# Fitting a minibinder to a helical patch on a DUF2203 protein

The surface this binder covers is mostly helical, a mix of positively charged and exposed hydrophobic side chains. It belongs to a DUF2203 domain-containing protein from a Candidatus Woesearchaeota archaeon.

Target sequence: MNRLQKTHDQIYFTLEQAQALLPKIKRLAKRLMKIKKSIEIYDLIDVEFDDDNYTEHIRNLRINKQFHKLHYEFFTLLEAIEGTGAIVKDLDLGLIDFFSFHGTKEILLCWKIGEPKLSHWHEVHEGYEQRRPIFFLEDELKEE

The starting 77-residue minibinder: MSEEIKKELLKALKEEVEKGEVSKSDLRIALANKSESVVDTRDLTLEEMDEVVEVIWEVKREIDENFEEVVKKLKEL

Predicted complex (target, then binder):
């Protein structure tokens, strides 16, 4: 499903289109966060190694190879999410946005990992703390 | 949840000790591999994943600072 009229590398979604995409985004985002944590785990271990011993140095190289594989997978997953048109806004908070419109006004539909459905939005220059429930959008649409 | 995960990590370290003499590096590698397995295979929330990292730091610090005591306790486990 592609809701693009791509003129400026922006992909825009209706709420229905974003909701339909959300199950795929949930799977990819969950895997991305697991990879991110695995990278953090190996980074902690690498910082503490003393490599005065050649054998330990060779073990460190093997762990560093795994670390690089995790980074490759991380970027692959990030590319997969953003290739749908979704935007990874904040990995630490687990925020993913979808460009959309309310009437003629550009908005971002906002989803936080763990939420069962896409239920919030904010203006393009706003963030998580300014997001509002989507039912306000429905009320605004009725007011035409 | 922290205690359950810590027990799993310590069990993996015990298995490494049972293979023979171990270095700090051996225990660090065993810790890393088991920790990745926990993150990879469990259905964890973001908060639970952060909790795992904290437990890993605790165990790693013990390996680094109290290695001989850690090995002794693992053999008793």
């Amino acid at each position: 499903m592609n809701r693009l009229q791509k003129t400026h590398d922006q992909i825009y979604f209706t709420l229905e289109q974003a909701q339909a995409l959300l199950p795929k985004i949930k799977r990819l985002a969950k895997r991305l966060m697991k990879i991110k944590k695995s990278i953090e785990i190996y980074d902690l271990i690498d910082v503490e190694f003393d490599d005065d011993n050649y054998t330990e140095h060779i073990r460190n190289l093997r762990i560093n190879k795994q670390f690089h594989k995790l980074h490759y997978e991380f970027f692959t997953l990030l590319e997969a999410i953003e290739g749908t048109g979704a935007i990874v806004k904040d990995l630490d908070l687990g925020l993913i946005d979808f460009f959309s419109f309310h009437g003629t006004k550009e908005i971002l539909l906002c989803w936080k990992i763990g939420e069962p459905k896409l239920s919030h939005w904010h203006e393009v220059h706003e963030g998580y703390e300014q997001r509002r429930p989507i039912f306000f959008l429905e009320d605004e649409l009725k007011e035409e | 949840m922290s205690e359950e995960i810590k027990k799993e990590l310590l069990k993996a370290l015990k298995e490494e000790v049972e293979k023979g003499e171990v270095s700090k590096s051996d225990l660090r590698i065993a810790l890393a591999n088991k920790s990745e397995s926990v993150v990879d295979t469990r259905d964890l929330t973001l908060e639970e994943m952060d909790e795992v990292v904290e437990v890993i730091w605790e165990v790693k610090r013990e390996i680094d600072e109290n290695f001989e005591e850690v090995v002794k306790k693992l053999k008793e486990l």

Every structure and binding effect here, however plausible, is computed rather than measured. Each design mutates the incumbent, the best binder so far.

## 1. R28L and L31Y

Q: Briefly, what do R28L and L31Y do to binding?

A: Little, by prediction, so the incumbent stays. On binder helix 2, Leu28 only grazes target Ile45, as arginine did, and neither residue at position 31 holds a steady contact. Binder Val39 loses its packing against target Lys34, at no evident cost.

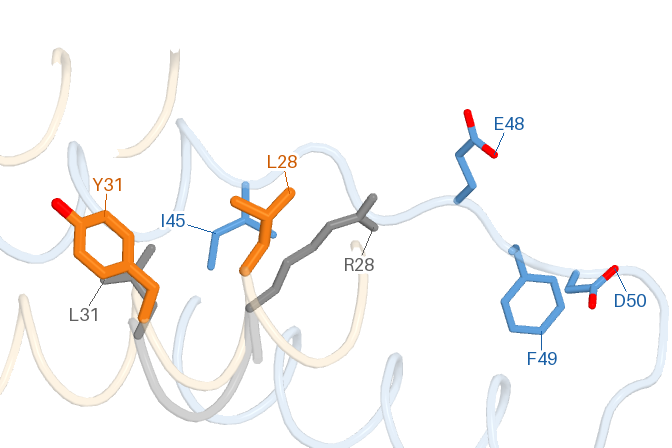
R28L and L31Y near target Ile45 and Phe49, with old side chains gray, new ones orange and target residues blue. Throughout, dashed lines are the polar contacts of just the one model drawn; only those that persist from model to model count as bonds in the text.

## 2. K60E

Q: Rank K60E against the incumbent: which binds more strongly?

A: The incumbent is predicted to. Its Lys60, on helix 3, rests against target Leu44, while the mutant has no reliably modelled position on the target. Glutamate probably offers the leucine less hydrocarbon than lysine's long stem.

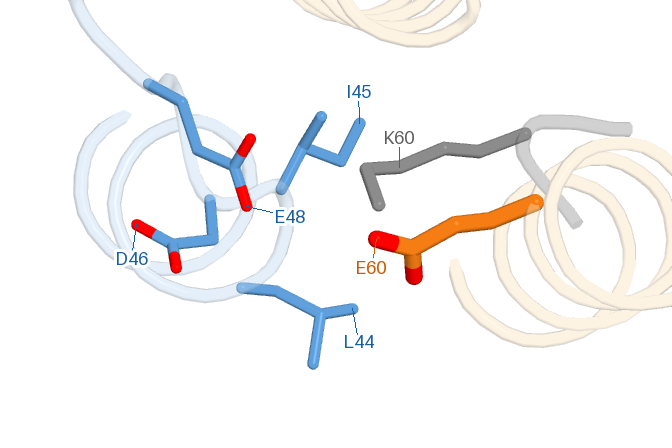
K60E near target Leu44, Ile45, Asp46 and Glu48.

## 3. N33W

Q: Will N33W let the binder engage the target more strongly?

A: No, far less strongly in the prediction. Binder Asn33, on helix 2, hydrogen-bonds to target Tyr42. With tryptophan the binding mode becomes uncertain, suggesting that the site suits a small polar group better than a bulky ring.

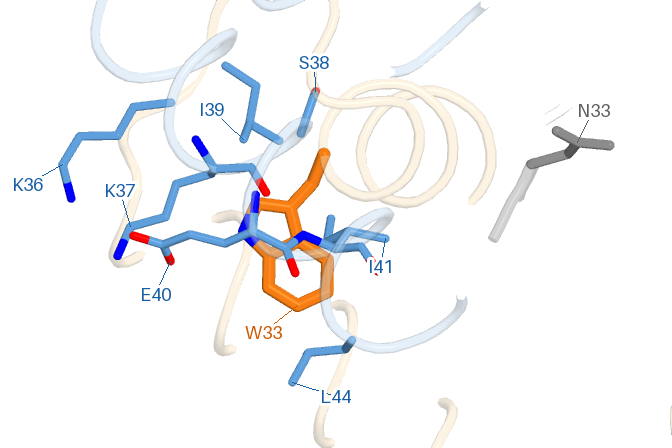
N33W laid onto the earlier design's pose, near target Lys37, Ser38 and Ile41.

## 4. D50W

Q: In short, how does D50W affect binding?

A: It sharply impairs predicted binding. Binder Asp50, on helix 3, forms a salt bridge with target Lys37. Tryptophan cannot supply that charge pairing, which may be why no convincing complex emerges.

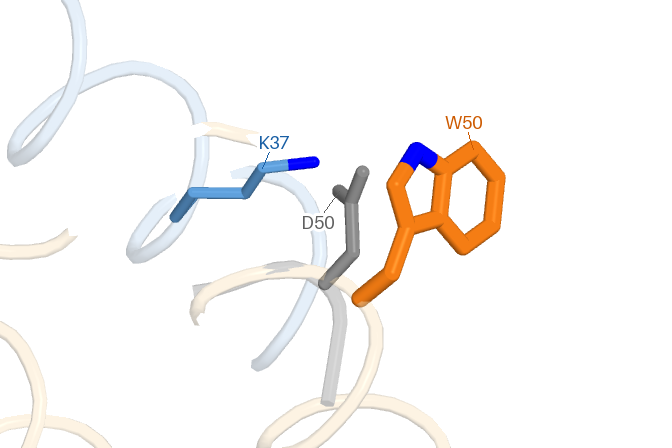
D50W laid onto the earlier design's pose, beside target Lys37.

## 5. S35P

Q: Which is the stronger binder, S35P or the incumbent?

A: The incumbent, by a wide predicted margin. Its Ser35 sits against target Ile41, and the mutant cannot be placed with confidence. Proline lacks a backbone NH and likely distorts helix 2 where it meets the target.

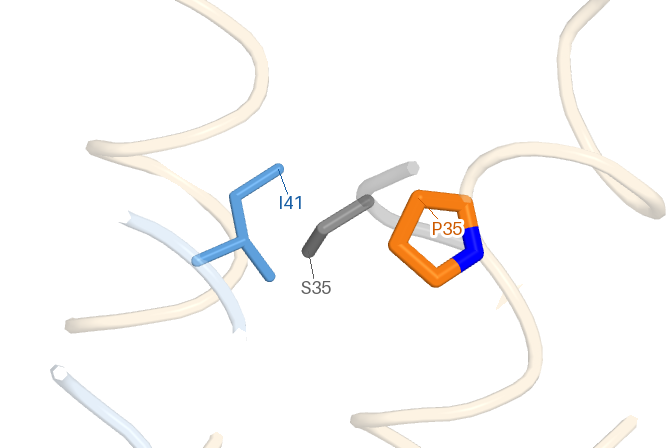
S35P beside target Ile41.

## 6. E36F

Q: Will E36F give the binder a firmer hold?

A: No, a weaker one is expected. Glu36, on binder helix 2, nestles against target Ser38 and Tyr42, but phenylalanine leaves the docking uncertain. These hydroxyl-bearing neighbours may prefer a flexible polar partner.

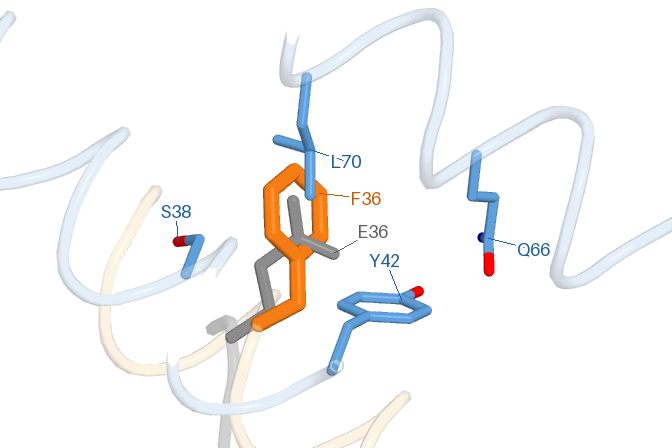
E36F among target Ser38, Tyr42, Gln66 and Leu70.

## 7. D43V

Q: Briefly, what does D43V do to binding?

A: It is predicted to impair it badly. Asp43, in the loop between binder helices 2 and 3, makes a salt bridge with target Lys30. The valine mutant has no dependable pose, perhaps because it loses that charge and also suits the loop poorly.

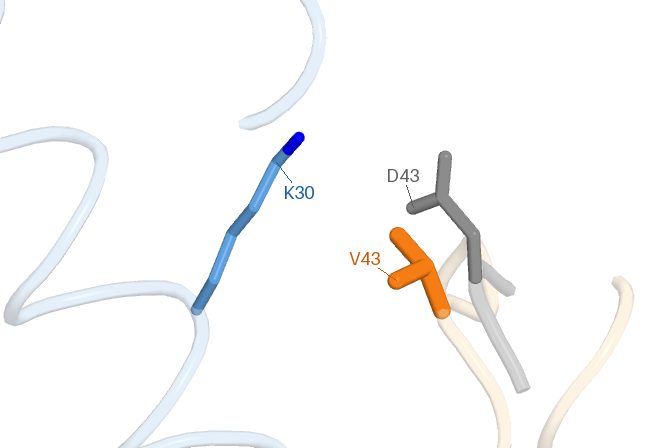
D43V beside target Lys30.

## 8. V39L and D40M

Q: Rank V39L plus D40M against the incumbent: which binds more strongly?

A: The variant is predicted to, and becomes the incumbent. At the end of binder helix 2, Val39 lay against target Lys34, whereas Leu39 reaches Lys37. Met40 gives up aspartate's salt bridge with target Arg31, keeps the backbone hydrogen bond to Lys34, and presses on Lys34 and Ile35. Binder Val53 also meets Lys37.

Lysine stems are hydrocarbon, so covering them may outweigh the lost salt bridge. Neither mutation can be credited alone.

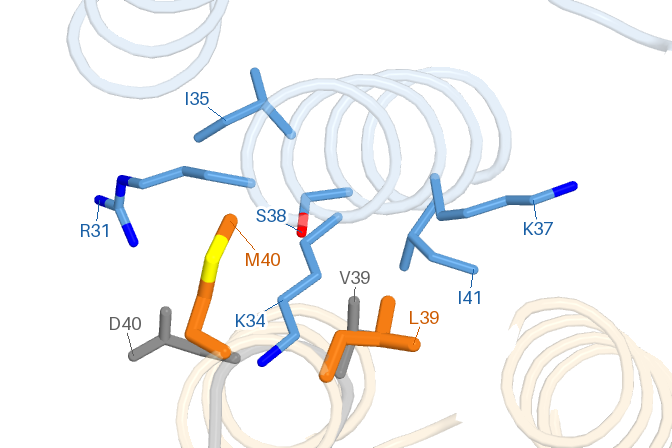
V39L and D40M near target Arg31, Lys34, Ile35 and Lys37.

## 9. E16S

Q: Will E16S let the binder engage the target more strongly?

A: No, less strongly by prediction, so it is dropped. Position 16, on binder helix 1, has no lasting target contact with either side chain. The contacts do not explain this result.

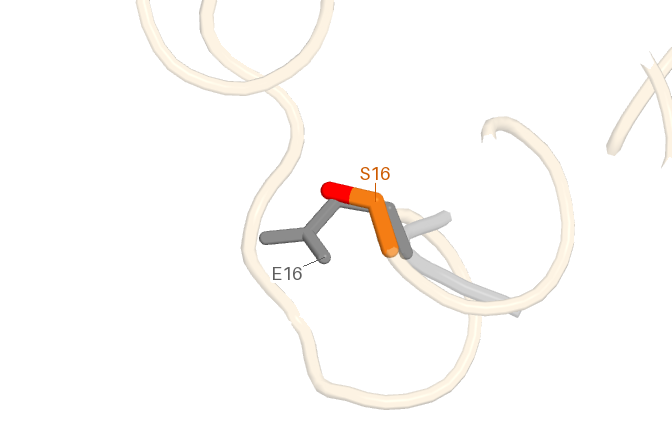
E16S, with no target residue close enough to draw.

## 10. R28W

Q: In short, how does R28W affect binding?

A: It improves predicted binding and is carried forward. Binder Arg28 only brushed target Ile45 and Asp46, while tryptophan settles onto Ile45 and Phe49. Its broad ring seems to reach hydrophobic surface that the smaller leucine in design 1 did not.

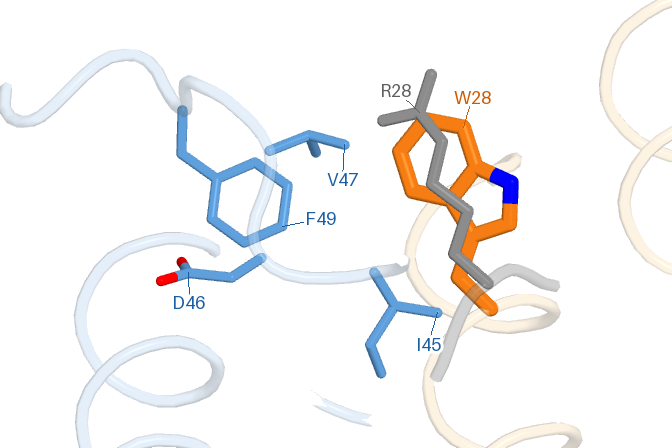
R28W near target Ile45, Asp46, Val47 and Phe49.

## 11. L39I

Q: Which is the stronger binder, L39I or the incumbent?

A: Neither; they look equivalent in the prediction, and Leu39 stays. Isoleucine trades leucine's contact with target Lys37 for Lys34 and Ile41. Binder Met49 shifts from target Met33 to Lys37, Val53 loses Lys37, and Met40 picks up a backbone hydrogen bond to Lys34. The gains and losses apparently cancel.

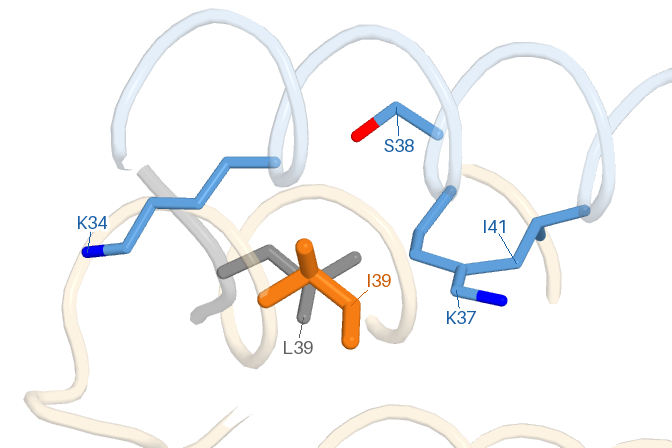
L39I among target Lys34, Lys37, Ser38 and Ile41.

## 12. K60D

Q: Will K60D give the binder a firmer hold?

A: No, a weaker one is predicted. Binder Lys60 lies against target Leu44, but aspartate keeps no steady contact. Both acids tried here lose ground, which could reflect shorter reach, reversed charge or both.

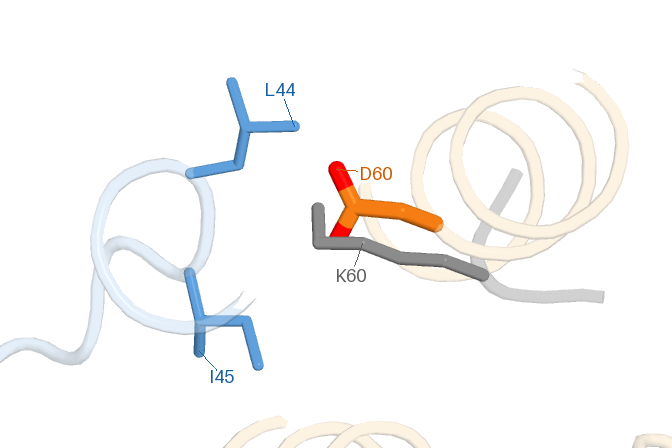
K60D near target Leu44 and Ile45.

## 13. M40G

Q: Briefly, what does M40G do to binding?

A: It impairs modelled binding. Binder Met40 covers target Lys34 and Ile35, whereas glycine scarcely meets Lys34. Binder Glu36 also loses its hydrogen bond and packing with target Tyr42. Methionine therefore seems to contribute in its own right, though glycine may also loosen the helix.

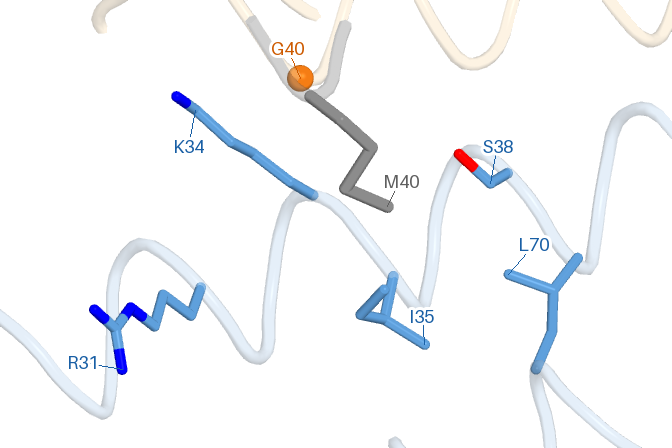
M40G near target Arg31, Lys34 and Ile35.

## 14. D50R

Q: Rank D50R against the incumbent: which binds more strongly?

A: The incumbent, by far, in the prediction. Binder Asp50 pairs with target Lys37, while arginine brings a like charge and finds no stable partner. Together with D50W, this points to a need for negative charge here.

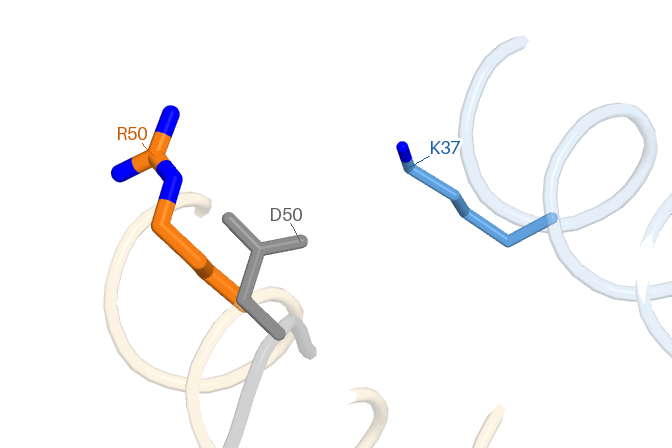
D50R beside target Lys37.

## 15. I29Y and M40Y

Q: Will I29Y plus M40Y let the binder engage the target more strongly?

A: No, predicted binding weakens. On binder helix 2, Ile29 touches target Arg59 and Ile63, but Tyr29 keeps only Ile63. Tyr40 loses methionine's hold on target Ile35 and just skims Lys34. New contacts, from binder Leu39 to target Ile41 and Met49 to Lys37, do not compensate. Rigid rings may fit less well, though the two effects cannot be separated.

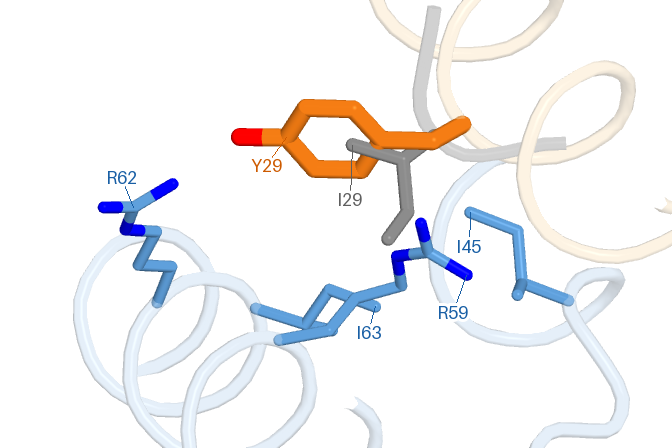
I29Y near target Ile45, Arg59, Arg62 and Ile63.

## 16. L46E

Q: In short, how does L46E affect binding?

A: It severely impairs computed binding. Leu46, early in binder helix 3, sits against target Met33 and Ile113. Glutamate keeps only Ile113, and binder Met49 loses Met33 too. Placing a charge in this hydrophobic spot is probably costly.

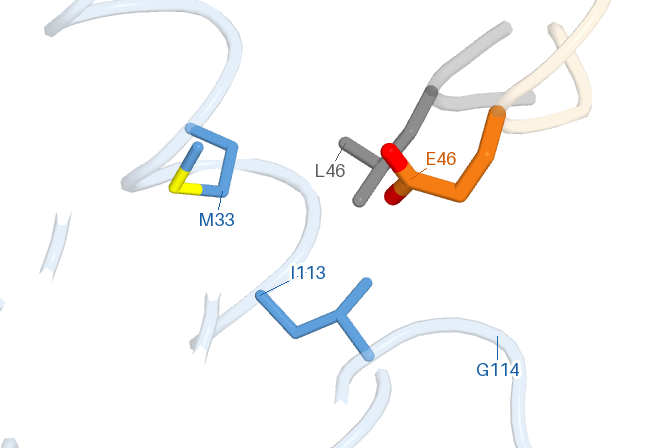
L46E near target Met33, Ile113 and Gly114.

## 17. I56A

Q: Which is the stronger binder, I56A or the incumbent?

A: The variant is predicted to be, and takes over. On binder helix 3, Ala56 touches target Ile41 just as isoleucine did. Binder Leu39 gains target Ser38, and Met49 gains Lys30 and Lys37. The smaller side chain may let the helices settle closer to the target.

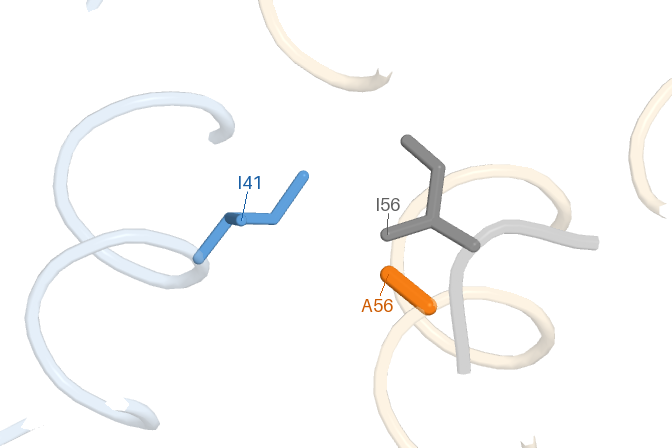
I56A beside target Ile41.

## What this target wants

The best design carries R28W, V39L, D40M and I56A. It has a confidently modelled interface and is predicted to bind far better than the start.

Final sequence: MSEEIKKELLKALKEEVEKGEVSKSDLWIALANKSESVLMTRDLTLEEMDEVVEVAWEVKREIDENFEEVVKKLKEL

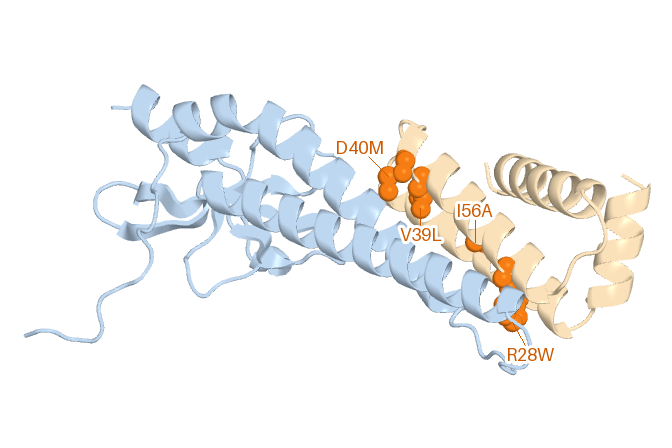
The final complex, with the target pale blue, the binder pale orange and side chains that differ from the start as orange spheres.

The predictions favor acids at binder positions 43 and 50, facing target Lys30 and Lys37. They also favor polar Asn33 and Glu36 beside target Tyr42. Binder Asp26 pairs with target Arg59 in the final model, though it was never varied.

Hydrophobic contacts appear to work best when sized to the site. Binder position 28 suits tryptophan, which ends up against target Ile45 and Val47. Position 39 takes leucine or isoleucine, 40 suits flexible methionine over Lys34 and Ile35, and 46 suits leucine against Met33 and Ile113. Position 56 does better with small alanine beside Ile41, and 60 with long lysine along Leu44.

The predictions argue against losing either lysine salt bridge, aromatic rings at 33 or 36, proline at 35, glycine at 40, and acids at 46 or 60. Even away from the interface, they prefer glutamate to serine at position 16.